# Side-chain choices for a minibinder against a VapC family toxin

The starting design is an 85-residue minibinder that rests its second and third helices against a VapC family toxin from a Methylococcaceae type II toxin-antitoxin system.

Target sequence: MKMTVVLDASALLALLHNETGADKVEEALFNKAIISTINWTEVIQKAIANNINIENLDNELAEIGLSYIAFDKQQAHIAGSLWQQTKVLGLSLGDRACLALAIHLDSPVLTADKVWQQLDIGVSIQLIR

Starting design: SREEEAEEEIAREEARRIEEEEQMDAEELDRELGIAIPRFRRHLARAAQGDPVEALWARKYHRKLVRLLQGPLKRGREALEAAQQ

Predicted structure:
């Protein structure tokens, strides 16, 4: 069984902008990937800042294999527990939400942010580039 | 083989279509999405039944859907860069 991959905002944005590593995100989507609603918020904010029409973007991404997982209280506890080890690396609340989803589901993470490779949190962290 | 023939046909079709896709306006894009999404779903469903040729077509339409989503973002960035000169 193919493991579902958690995308952070940087990975999904790399696909949308056709940046280096977009092909790895495309493959993850073909095999069905997930994103936290917190990171989806970040993608929406970036799209609006770039004057992108977001009206159907969520449905269109779902057609190519993206599912959205709500950030709940259990994930909030996990994200909060990550603060000490992640603050020194400059990770945001959104980054902790992504990691919390991955820990919650015991799933690998796909990210463009190389700093995440320094983390030892019990889930595989894969880089797109 | 059937797979090799499908790969060649897919490659020829993609080469023809990519340049056209880069020039689409919003209405053409919506029409192309309306065509490609059902084709992707159909090939994906058939591929789940084990036909490797259907899997190649499913990946072809998946790539096309990705390109169609990327197009508006590329044009928006180019317009912003041009306006900043």

The binder's third helix makes most of the contacts, running from the target's Glu27 and Phe30, past Ile64, to Leu16 and Ile52. Its second helix also meets target Phe30 and Glu63. All structures and binding effects here are computed, and only experiments could confirm them. Each candidate is compared with the parent sequence, meaning the best design so far.

## Along the third helix

The first candidate is Leu69Asn, at a binder leucine lying against target Glu60 and Ile64. Upon this mutation, the complex is predicted to form far less readily. No reliable pose emerges, plausibly because a short polar amide cannot replace leucine on a nonpolar surface. Leucine stays.

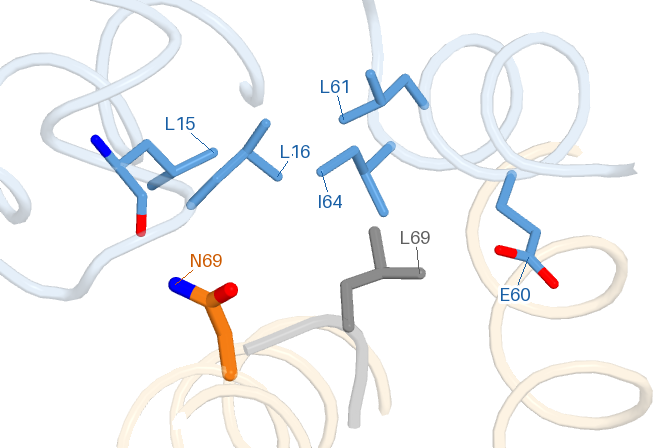
Leu69Asn overlaid on the parent pose, with the old side chain gray, the new one orange, and target Leu15, Leu16, Glu60, Leu61 and Ile64 blue. These views use one predicted model apiece and draw its polar contacts as dashes; a bond that most other predictions lack is treated as absent in the text.

Next come Asp30Glu and Leu73Phe together. Binder Asp30 has no consistent target partner, while Leu73 touches target Leu16 and Ile52. Compared with the parent sequence, the pair produces tighter predicted binding, and both are carried forward. Glu30 still lacks a partner, but Phe73 adds target His17, Ala47 and Leu57, and binder Leu69 gains target Leu61. The ring may fill this patch better, though this candidate alone cannot separate the mutations.

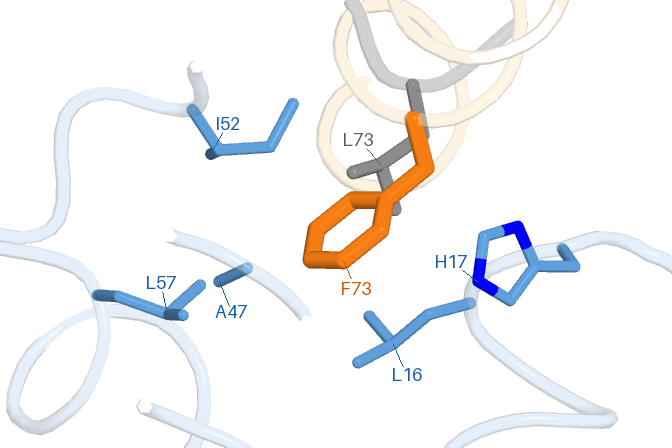
Leu73Phe with target Leu16, His17, Ala47, Ile52 and Leu57.

Leu69Phe is tried on the leucine that now touches target Glu60, Leu61 and Ile64; modelled binding drops sharply, and the mutation is discarded. The binder has no dependable placement. Together with the asparagine result, this suggests that the site needs leucine's size and shape as well as its hydrophobicity.

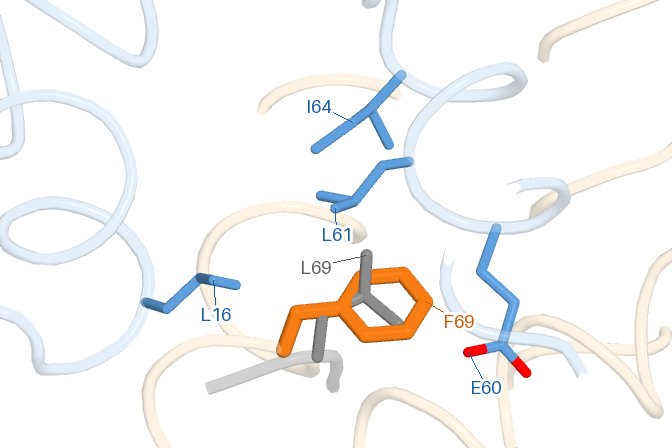
Leu69Phe overlaid on the parent pose, with target Leu16, Glu60, Leu61 and Ile64.

Phe73Tyr adds a hydroxyl to the ring sitting among target Leu16, His17, Ala47, Ile52 and Leu57. With it, the complex is expected to form less readily, so phenylalanine remains. Tyrosine loses Ala47 and Leu57, probably because a hydroxyl is costly to bury among nonpolar side chains.

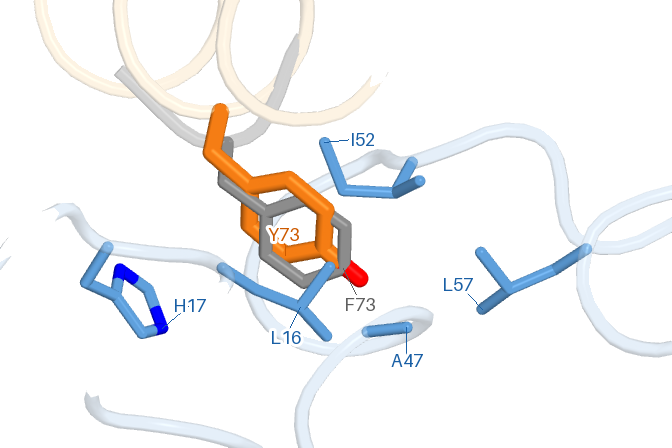
Phe73Tyr with target Leu16, His17, Ala47, Ile52 and Leu57.

Arg59Glu reverses the charge of a binder residue that forms a salt bridge with target Glu27 and leans on Phe30. It produces far looser predicted binding than the parent sequence and is set aside. Repulsion from Glu27 could contribute, but without a trustworthy pose the cause is uncertain and may depend on the rest of the sequence.

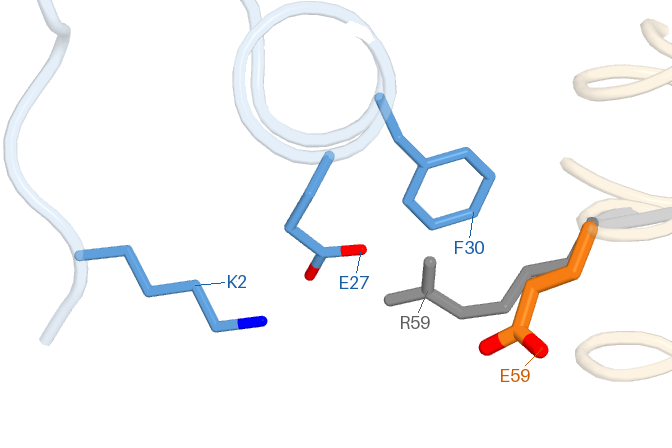
Arg59Glu overlaid on the parent pose, with target Lys2, Glu27 and Phe30.

Leu65Met replaces a leucine touching target Ile64; computed binding rises, and this becomes the parent sequence. Methionine keeps Ile64 and also reaches target Glu63, perhaps because its longer, unbranched chain adapts better to the surface.

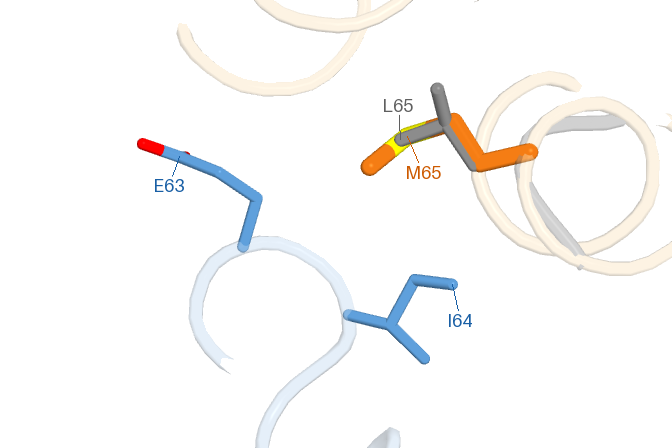
Leu65Met with target Glu63 and Ile64.

## Around the rim

Glu30Asp restores the original residue where, in the current parent, binder Glu30 hydrogen-bonds to target Asn56 and sits near the similarly charged Glu60. After this reversal, the complex is predicted to form about as readily. Aspartate loses the hydrogen bond and remains near Glu60, which points to Phe73 as the source of the earlier paired gain. The parent keeps Glu30.

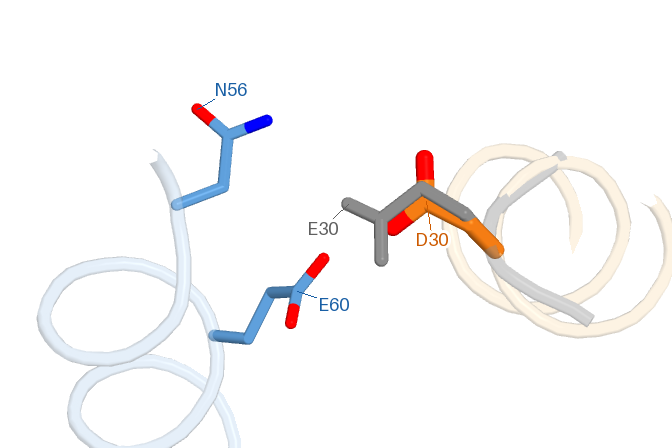
Glu30Asp with target Asn56 and Glu60.

Pro72Ile changes a third-helix proline that only grazes target Ile52. Relative to the parent sequence, it produces tighter modelled binding and is kept. Isoleucine has equally marginal contact, while binder Met65 loses target Glu63 and binder Leu69 loses target Glu60 and Ile64. The contacts do not explain the gain; removing proline, which interrupts backbone hydrogen bonding, may steady the helix.

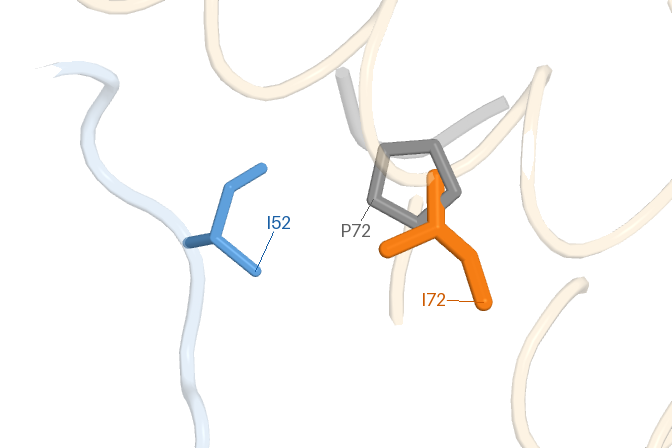
Pro72Ile with target Ile52.

Glu30Gln and Arg41Gln neutralize two binder charges, the first near target Glu60 and the second salt-bridged to target Glu63. Predicted binding holds steady, and neither is adopted. The glutamines hydrogen-bond to Glu60 and Glu63, respectively. Relief of repulsion might offset the lost salt bridge, or both effects may be small.

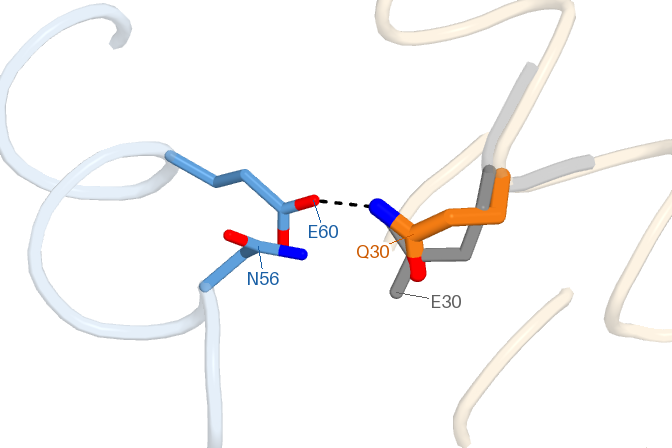
Glu30Gln with target Asn56 and Glu60.

## Backbone contacts and flanking positions

His62Trp and Gln70Trp arrive together. Binder His62 touches target Glu26, Leu29, Phe30 and Ile64 and hydrogen-bonds to the Ile64 backbone; binder Gln70 bonds to the backbone of target Leu15 and touches Leu16 and Asn18. With both mutations, the complex is computed to form less readily, so the parent stands.

The tryptophans preserve those contacts, and Trp70 adds target Glu26. Elsewhere, binder Glu30 and Leu69 regain earlier contacts, but binder Phe40 loses target Phe30, binder Val66 loses target Leu15, and the binder's Arg59 salt bridge opens. The extra bulk seems to shift the binder, though neither ring can be blamed individually.

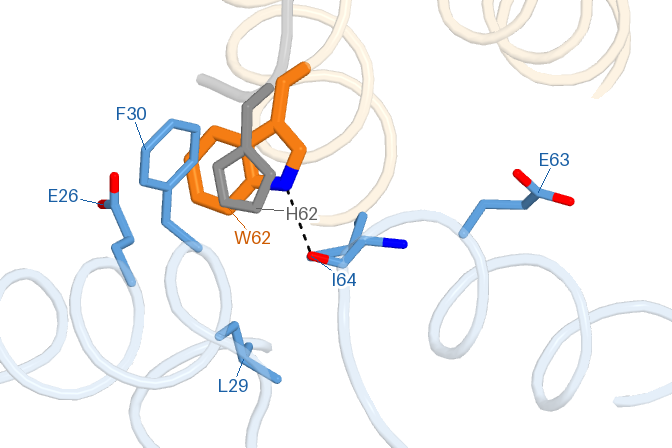
His62Trp with target Glu26, Leu29, Phe30, Glu63 and Ile64.

Ile37Val shortens a side chain resting on target Glu63, while Leu80Met changes one that skims target Ala49 and Asn50. Together they produce predicted binding comparable to that of the parent sequence, which is retained. Valine keeps Glu63, and methionine settles against target Asn50 and Asn51, polar neighbours that probably offer little hydrophobic reward.

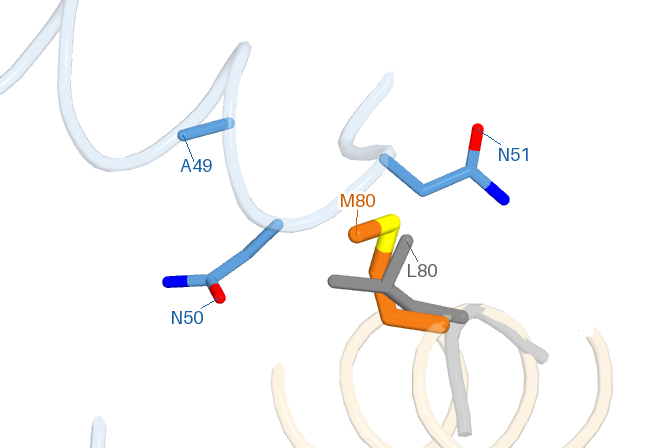
Leu80Met with target Ala49, Asn50 and Asn51.

Arg42Glu is now tried alongside Arg59Glu. Binder Arg42 has no persistent target contact, and Arg59 still engages target Glu27 and Phe30. Modelled binding stays about level, and both arginines remain in the parent. Glu42 finds no partner, while Glu59 keeps Phe30 without the salt bridge. That bridge therefore looks dispensable here, despite the earlier large loss. The intervening Met65 and Ile72 may add tolerance, or Arg42Glu may compensate.

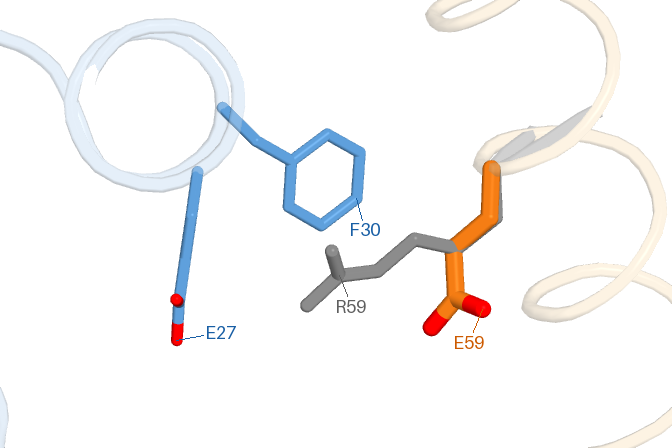
Arg59Glu with target Glu27 and Phe30.

Glu30Lys flips the binder charge near target Glu60, and Gln70Tyr replaces the amide bonded to the backbone of target Leu15. Upon these mutations, the complex is expected to form about as readily, so neither is kept. Lysine makes a salt bridge with Glu60 and bonds to the backbone of target Glu55; tyrosine touches target His17 and Asn18 but loses the Leu15 bond. A gain and a loss may be cancelling.

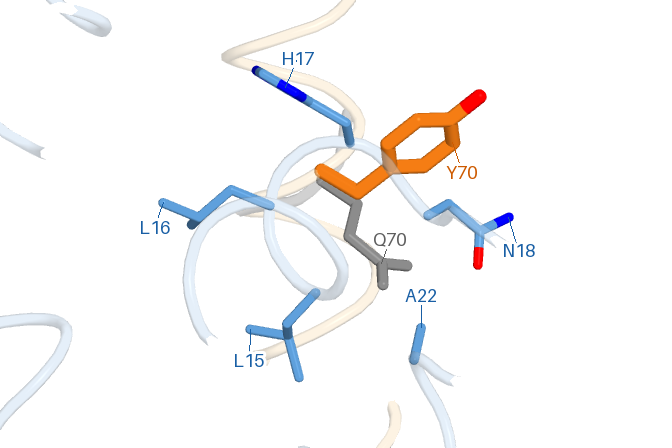
Gln70Tyr with target Leu15, Leu16, His17, Asn18 and Ala22.

Arg41Asn replaces the binder's salt-bridge partner for target Glu63. Compared with the parent sequence, it produces roughly equivalent computed binding and is not carried forward. Asparagine hydrogen-bonds to Glu63, as glutamine does, suggesting that a neutral donor is enough.

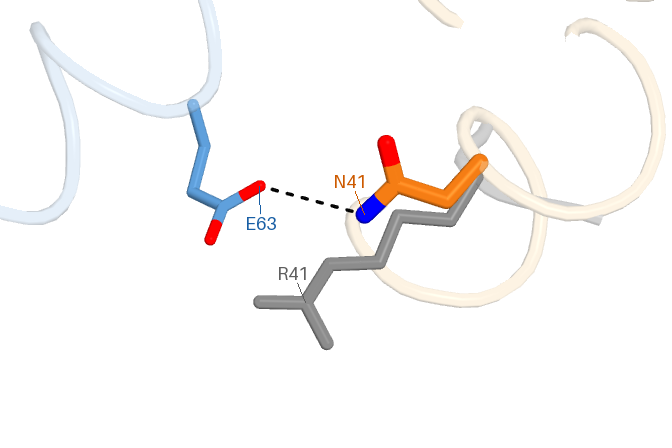
Arg41Asn with target Glu63.

Gln70Asn shortens the amide that meets target Leu15, Leu16 and Asn18; predicted binding is essentially unchanged, and glutamine stays. Asparagine bonds to the backbones of Leu15 and Leu16 and still touches Asn18, so either amide appears able to serve this stretch of target backbone.

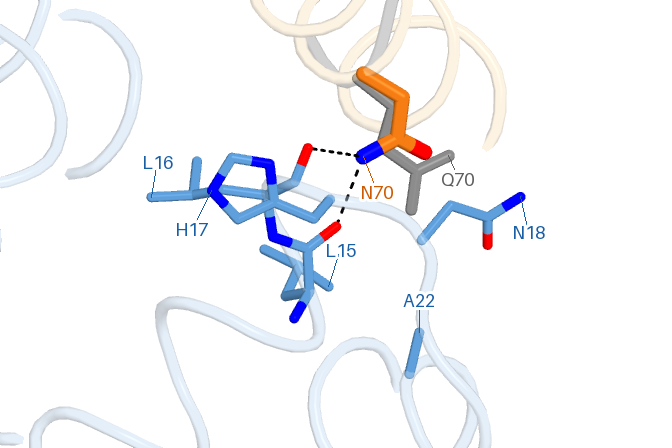
Gln70Asn with target Leu15, Leu16, His17, Asn18 and Ala22.

Gly76Ala adds a methyl group where the binder only brushes target Asn50, Asn51 and Ile52. The modelled complex forms about as readily, leaving the parent unchanged. Alanine rests on Ile52, and binder Glu30 regains its bond to target Asn56, but these additions are apparently too small to matter.

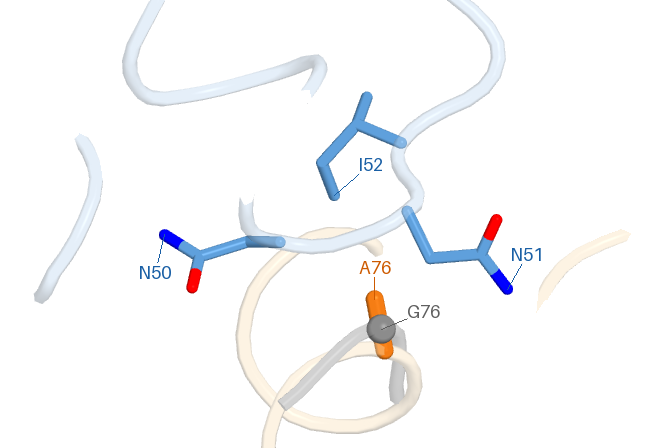
Gly76Ala with target Asn50, Asn51 and Ile52.

## The whole interface

The best design in the series carries Asp30Glu, Leu65Met, Pro72Ile and Leu73Phe. Its predicted binding is far better than that of the starting design, and its interface is modelled with confidence.

Final sequence: SREEEAEEEIAREEARRIEEEEQMDAEELERELGIAIPRFRRHLARAAQGDPVEALWARKYHRKMVRLLQGIFKRGREALEAAQQ

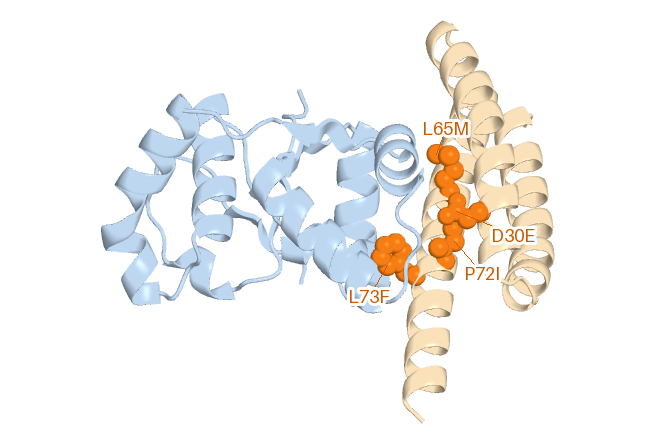
The final complex, with the target pale blue, the binder pale orange, and side chains that differ from the start as orange spheres.

Against this target, the predictions favor a well-fitted nonpolar face on the binder's third helix. That means phenylalanine at 73 for target Leu16, Ala47, Ile52 and Leu57, leucine at 69 for target Leu16, Leu57 and Leu61, and methionine at 65 for target Ile64. They also prefer isoleucine to proline at 72, possibly for the helix's own sake.

Around that core, the favored design keeps binder His62 and an amide at 70 for hydrogen bonds to the target backbone, with binder Phe40 and Arg59 covering target Phe30. Binder positions 30, 37, 41, 42, 76 and 80 appear tolerant of the mutations tried, and extra contacts there bring no clear predicted benefit.

The predictions argue against asparagine or phenylalanine at 69, a ring hydroxyl at 73, and paired tryptophans at 62 and 70. Arginine is the safer choice at 59, where glutamate is tolerated in one sequence and heavily penalized in another.